The target was a DNA-binding helix-turn-helix protein from Eubacterium, or possibly one domain of it.

Target sequence: MNKEPETFNSLEQIKKICKEQGISVYKLSKESGIPYSSLNNMFNRNTDPSLSTLTKICYGLNISLSDFFSPAPSNVLLLNDEDREFMQLYNLLPKTKKQRLRAYLDGLVDDERSR

Starting 71-residue minibinder: SLAEKIERLADRMFTLLEEAQEDVKQNGGRWTPEAIALYEQFMATAGELVELGAPEAYEGLRLMEDLVNAQ

Structure prediction before any mutation:
């Protein structure tokens, strides 16, 4: 497990949401009330927004702060139910059985690639 | 309307600026032919905004000047 805290990248999350909503930085400036140059400098210089600035951004994007911080997945959290169940079972296996499973999966994947 | 035209042109001008900023950053501060083309399109769009009296042109031109002078 990558236990060191992943740095939450506020800037990349803002960019992702803007892309999903089809909103430009200029439009975000208009909707948030933040001057365009402030947003541009934030992105161009990789400056993390203050909480106050982030609150205005979320308001302009019509999302809550809770939504803003929740949508970034770990690889496990994005898995559908089937894949999550598989990982739960895999994690219960001792190391030797994990190794056997990996070898079996490698064989199956090689068969698919040969087709 | 004039307001809608200004908004559309400003959006385009700022998008061109952002693309140029990203290209220059990804190329270690070097101005590639793509960045130069973006700069030229930016200047044309900013010029249209200046003719319309839109203050957005001013903000865009200053930010582009910052990009040019950074290298």
């Amino acid at each position: 497990m990558n236990k060191e805290p992943e740095t939450f990248n506020s800037l990349e999350q803002i960019k992702k949401i803007c892309k999903e909503q089809g909103i430009s930085v200029y439009k975000l400036s208009k909707e948030s009330g933040i001057p365009y140059s402030s947003l541009n400098n934030m992105f161009n210089r990789n400056t993390d927004p203050s909480l106050s600035t982030l609150t205005k951004i979320c308001y302009g994007l019509n999302i809550s702060l809770s939504d803003f911080f929740s949508p970034a997945p770990s690889n496990v959290l994005l898995l559908n139910d089937e894949d999550r169940e598989f990982m739960q079972l895999y994690n219960l296996l001792p190391k030797t059985k994990k190794q056997r499973l990996r070898a079996y999966l490698d064989g199956l994947v090689d068969d698919e690639r040969s087709r | 309307s004039l307001a809608e035209k200004i908004e559309r042109l400003a959006d385009r001008m700022f998008t061109l600026l952002e693309e140029a900023q990203e290209d220059v950053k990804q190329n270690g501060g070097r101005w590639t032919p793509e960045a130069i083309a973006l700069y030229e399109q930016f200047m044309a769009t900013a010029g249209e905004l200046v003719e319309l009296g839109a203050p957005e042109a001013y903000e865009g031109l200053r930010l582009m000047e910052d990009l040019v002078n950074a290298q």

The site was a mostly helical patch including target Y26, Y36, S37, N40 and N44, with S24 in an adjoining loop. The binder faced it with helices 1 and 3. All structures and binding outcomes here were computed, and none was tested experimentally. Each mutant was made from, and compared with, the best design so far, called the parent.

## Mutant 1: positions 56 and 59

Following swaps of E to D at position 56 and E to Q at position 59, the binder was predicted to bind less tightly. The shorter D56 still hydrogen-bonded to target Y26 but no longer packed against it. Q59 kept target Y36 and the S37 backbone but lost its other S37 contacts. Either swap could have been responsible.

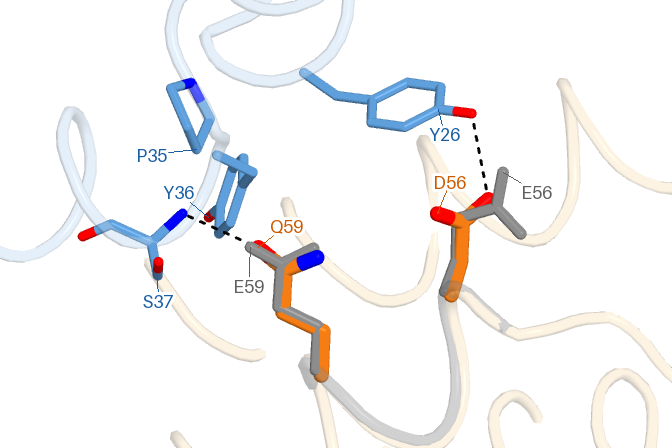
E to D at 56 and E to Q at 59 near target Y26, Y36 and S37, with old side chains gray, new ones orange and target residues blue. Only one of the repeated predictions is pictured each time, with dashes for its possible hydrogen bonds; the text follows the consensus of the predictions, so the two can differ.

## Mutant 2: positions 10 and 17

Once A to V at position 10 and L to A at position 17 were made, the modelled grip was far looser. Binder A10 had rested against target Y26, while L17 grazed Y36 and N40. Branched valine may have crowded Y26, but no reliable pose emerged to check this.

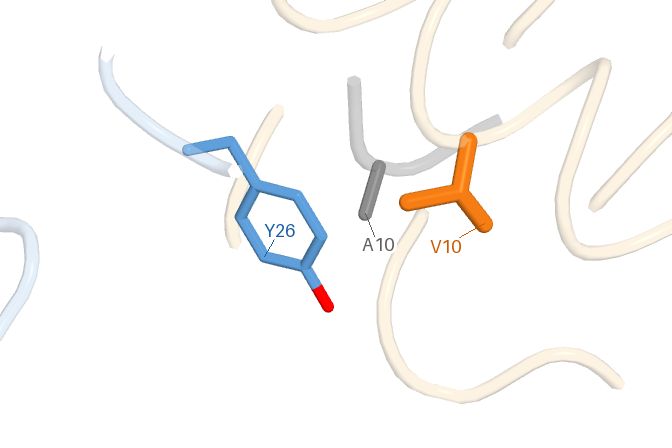
A to V at 10, beside target Y26.

## Mutant 3: position 58

By the model's reckoning, Y to E at position 58 gave a stronger binder, which became the parent. Neither side chain steadily touched the target, and binder E59 even lost some contact with target S37, so the contacts did not explain the gain.

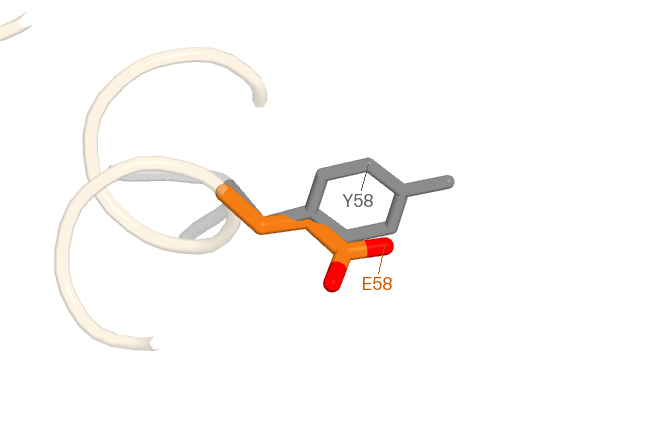
Y to E at 58, with no target residue close enough to draw.

## Mutant 4: positions 11 and 18

With D to F at position 11 and E to V at position 18, the binder was expected to bind far less strongly. Binder D11 had hydrogen-bonded to target S24, and E18 to target Y36. Neither hydrophobic replacement could supply such a bond, a plausible reason why no dependable pose was found.

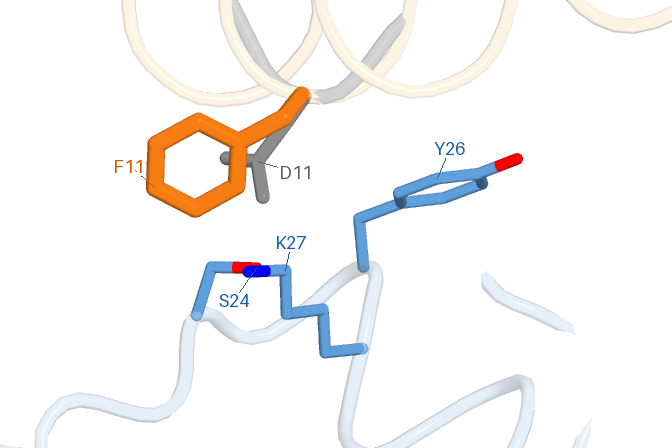
D to F at 11, laid onto the earlier design's pose near target S24, Y26 and K27.

## Mutant 5: positions 7 and 18

The predicted effect of E to S at position 7 and E to Y at position 18 was severely detrimental. The parent's E7 formed a salt bridge with target K30, which neutral serine could not replace, and E18 lay against target V25 while bonding to Y36. The mutant's pose was too uncertain to apportion blame.

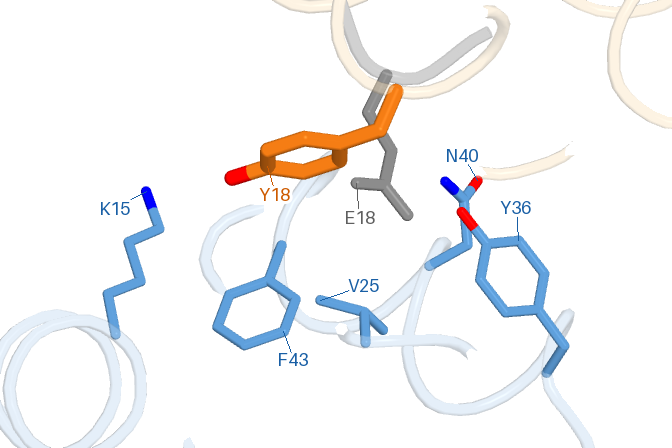
E to Y at 18, among target V25, Y36, N40 and F43.

## Mutant 6: positions 17 and 34

Relative to the parent, L to F at position 17 and E to K at position 34 made a poorer predicted binder. Position 34 stayed clear of the target, and F17, like leucine, only brushed target Y36 and N40. Binder E18 gained packing against Y36, but E59 lost it and L63 slipped off target S37, suggesting a small rearrangement.

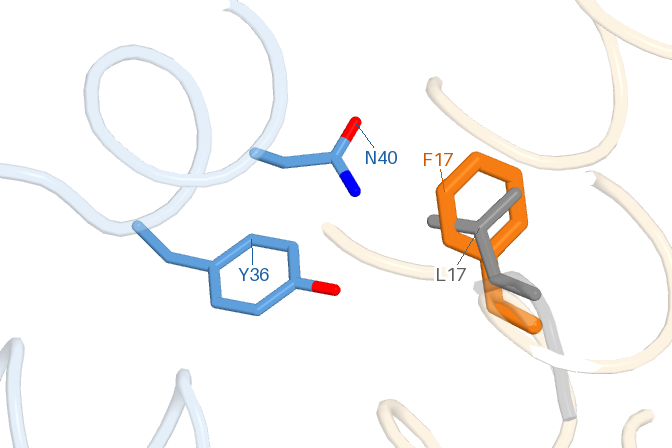
L to F at 17, near target Y36 and N40.

## Mutant 7: position 66

Following D to K at position 66, computed binding was less tight. The aspartate had no steady partner, whereas lysine brought a positive charge near target R45, probably causing repulsion. Binder K25 also lost its bond to the target N44 backbone, and E59 its packing against Y36.

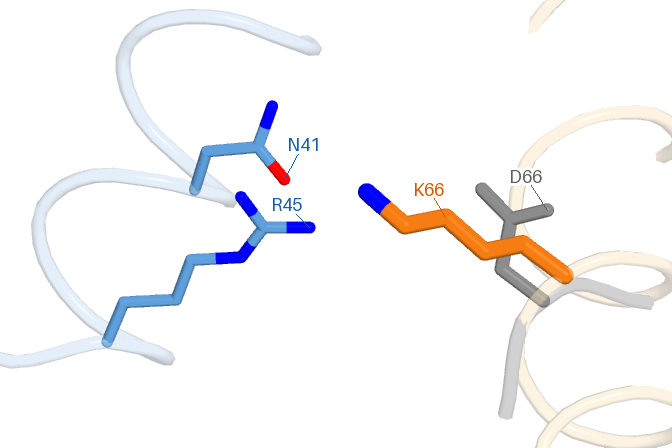
D to K at 66, near target N41 and R45.

## Mutant 8: positions 25 and 58

Once K to S at position 25 and E to Y at position 58 were made, the predicted grip loosened. Binder K25 had reached the backbone of target N44, and the short serine made no lasting contact. The other swap undid mutant 3's gain, however, so the lost bond could not be blamed alone.

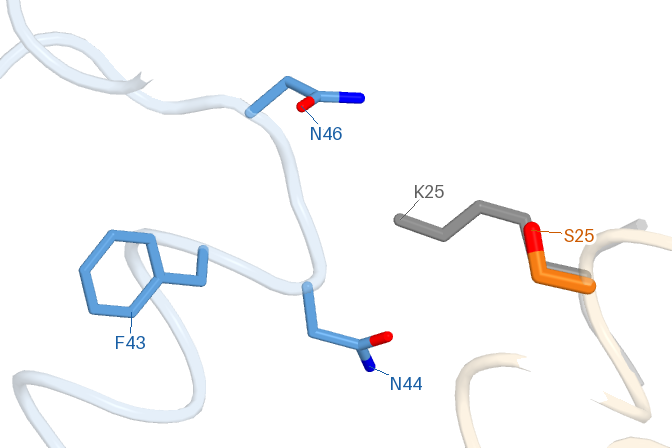
K to S at 25, near target F43, N44 and N46.

## Mutant 9: positions 7 and 63

By the model's reckoning, E to Q at position 7 with L to F at position 63 gave a far weaker binder. Glutamine lacked the charge that had paired with target K30, and phenylalanine may have been too bulky where leucine nestled against target Y36 and S37. Without a trustworthy pose, both ideas remained tentative.

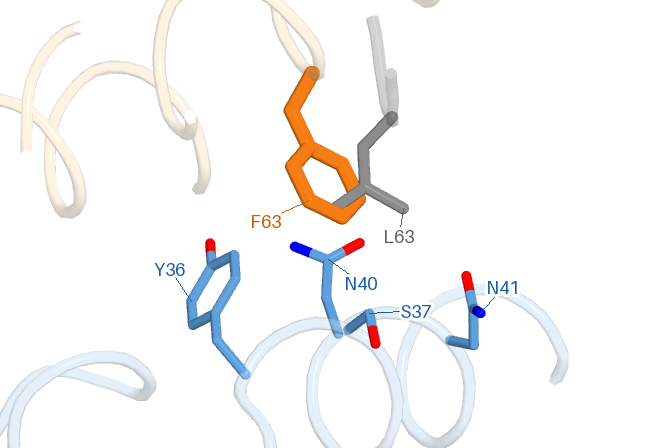
L to F at 63, beside target Y36, S37, N40 and N41.

## Mutant 10: position 59

With T in place of E at position 59, the binder was expected to bind about as strongly. Glutamate had packed against target Y36 and bonded to the S37 backbone, while threonine merely skimmed them, suggesting these contacts added little. The parent was kept.

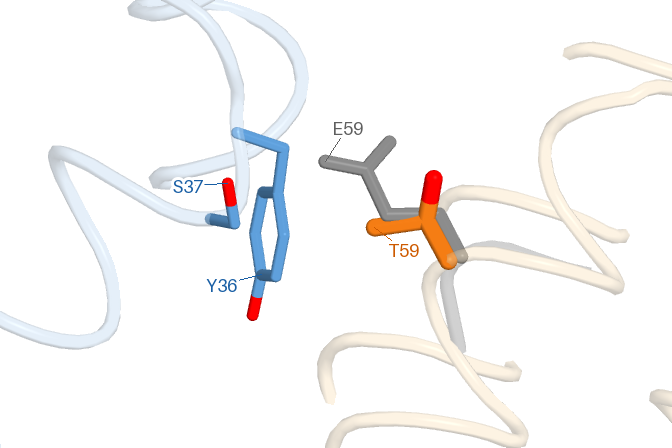
E to T at 59, beside target Y36 and S37.

## Mutant 11: positions 50 and 67

The computed effect of V to K at position 50 and L to F at position 67 was favorable, and both were carried forward. Neither position steadily contacted the target before or after, and binder E59 stopped packing against target Y36. The contacts left the gain unexplained.

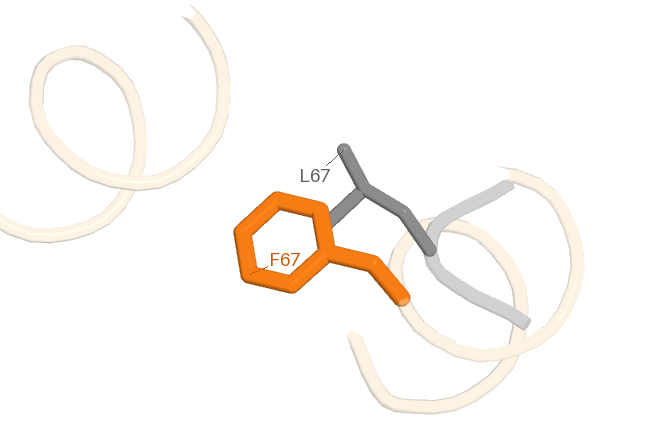
L to F at 67, with no target residue within drawing range.

## Mutant 12: position 17

Relative to the parent, L to F at position 17 alone made a poorer predicted binder. The ring still only grazed target Y36 and N40. As in mutant 6, binder E18 gained packing against Y36 and L63 left target S37; here E59 also lost its S37 backbone bond. The extra bulk apparently disturbed neighboring contacts.

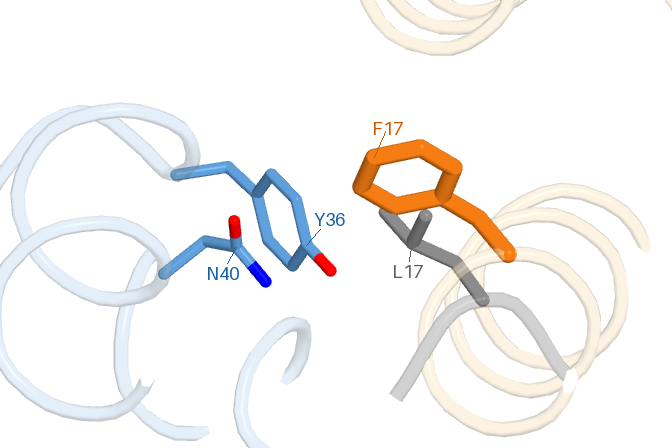
L to F at 17, alongside target Y36 and N40.

## Mutant 13: position 65

Following E to Q at position 65, predicted binding was about as tight as before. Neither residue engaged the target, so this charge seemed dispensable. The parent stayed unchanged.

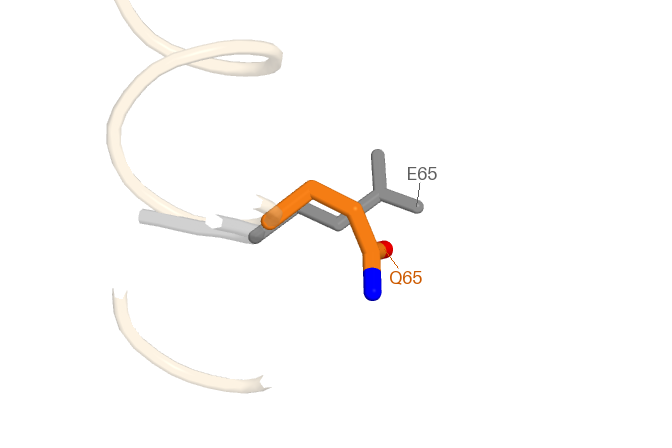
E to Q at 65, with no target residue near enough to show.

## Mutant 14: position 11

Once D to G at position 11 was made, the modelled grip was far looser. Glycine gave up the hydrogen bond to target S24 and nearly all packing against Y26. This lone swap showed that the position mattered, though glycine may also have destabilized the helix.

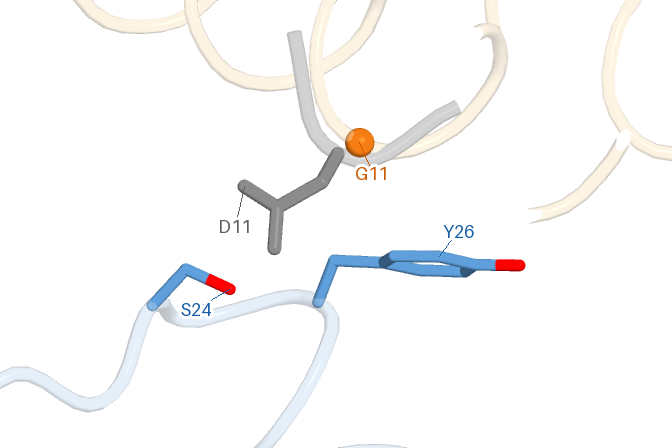
D to G at 11, beside target S24 and Y26.

## Mutant 15: positions 27 and 39

By the model's reckoning, N to H at position 27 with Y to R at position 39 gave a stronger binder, the new parent. Neither position held a steady target contact before or after, so any benefit was presumably indirect and could not be assigned to either swap.

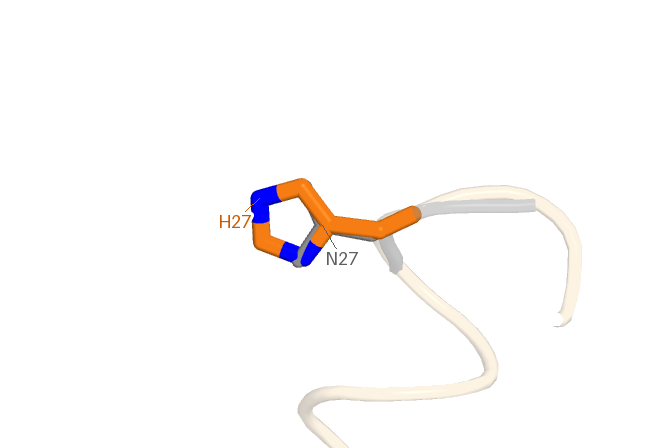
N to H at 27, with no target residue close enough to draw.

## Mutant 16: positions 10 and 17

With A to M at position 10 and L to I at position 17, the binder was expected to bind far less strongly. M10 still packed against target Y26, while I17 brushed only Y36. Despite new contacts with target K30, Y36 and N44, binder E56 lost Y26 entirely and K25 lost its N44 bond. Methionine may have pushed E56 away.

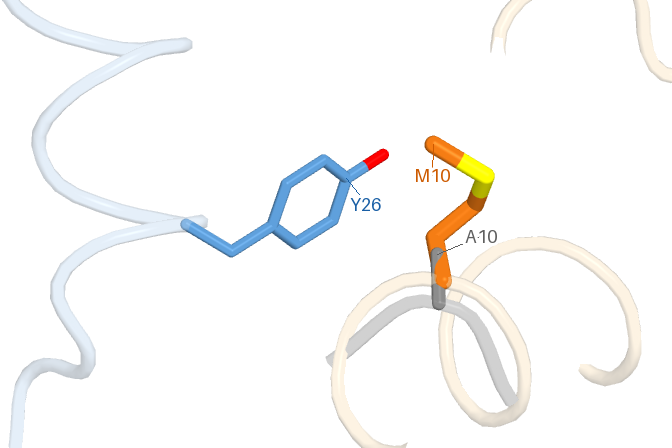
A to M at 10, against target Y26.

## Mutant 17: positions 11 and 21

The predicted effect of D to E at position 11 and Q to G at position 21 was severely detrimental. E11 kept the bond to target S24 and packed against S24 and Y26, but binder E56 stopped packing against Y26. Glycine erased the hydrogen bond from binder Q21 to target N40. Either swap could have hurt.

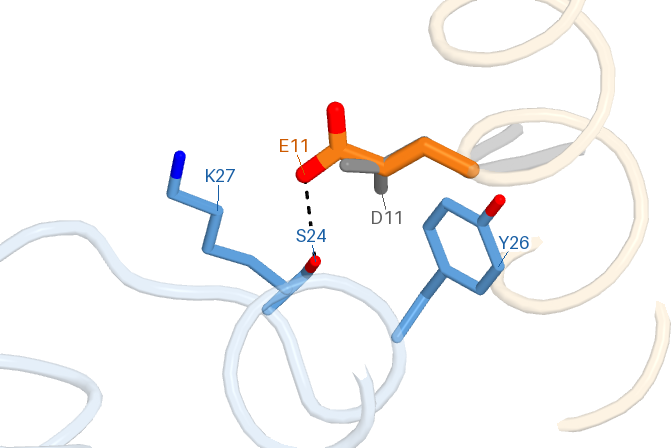
D to E at 11, near target S24, Y26 and K27.

## Mutant 18: positions 11 and 63

Relative to the parent, D to E at position 11 and L to F at position 63 made a far poorer predicted binder. E11 bonded to target S24 but left Y26, while F63 still packed against Y36 and S37. Binder E18 gained bonds to the target backbone and E22 a salt bridge with target K15, yet E56 lost Y26 and K25 its N44 bond. The larger side chains may have shifted the binder.

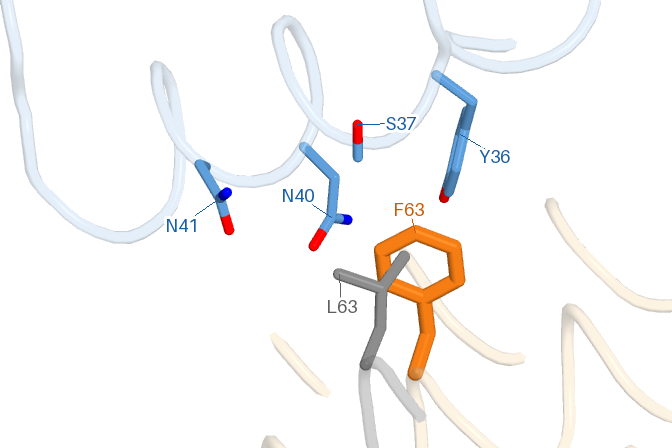
L to F at 63, near target Y36, S37, N40 and N41.

## What the target wanted

The best design was mutant 15, predicted to bind far better than the start, with a confidently modelled interface. It carried Y to E at 58, V to K at 50, L to F at 67, N to H at 27 and Y to R at 39.

Final sequence: SLAEKIERLADRMFTLLEEAQEDVKQHGGRWTPEAIALREQFMATAGELKELGAPEAEEGLRLMEDFVNAQ

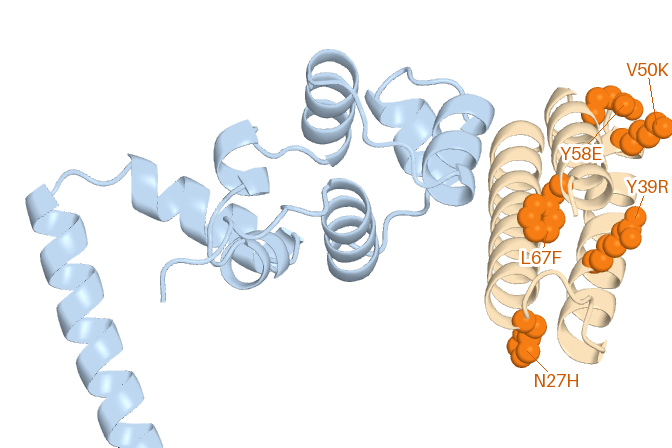
The final complex, with the target pale blue, the binder pale orange and side chains that differ from the start as orange spheres.

The predictions favored preserving the central interface. Around target Y26, that meant a small A10, a short acidic D11 bonding to target S24, and E56 both packing and hydrogen-bonding. Aromatic binder F14, never swapped, bridged target Y26 and Y36, while E18 and aliphatic L63 also held Y36. At the edges, long polar side chains paired binder E7 with target K30, Q21 with N40 and K25 with N44. Binder F67 also packed against target N44 in the final model. Of these positions, only 11 was tested alone.

The predictions disfavored phenylalanine at binder position 17, glycine at 11 and positive charge at 66, near target R45. Larger residues at 10, 11 or 63 also fared badly, though always alongside another swap. Positions 59 and 65 each tolerated a neutral polar residue, and every predicted gain came from positions that had no steady target contact when swapped.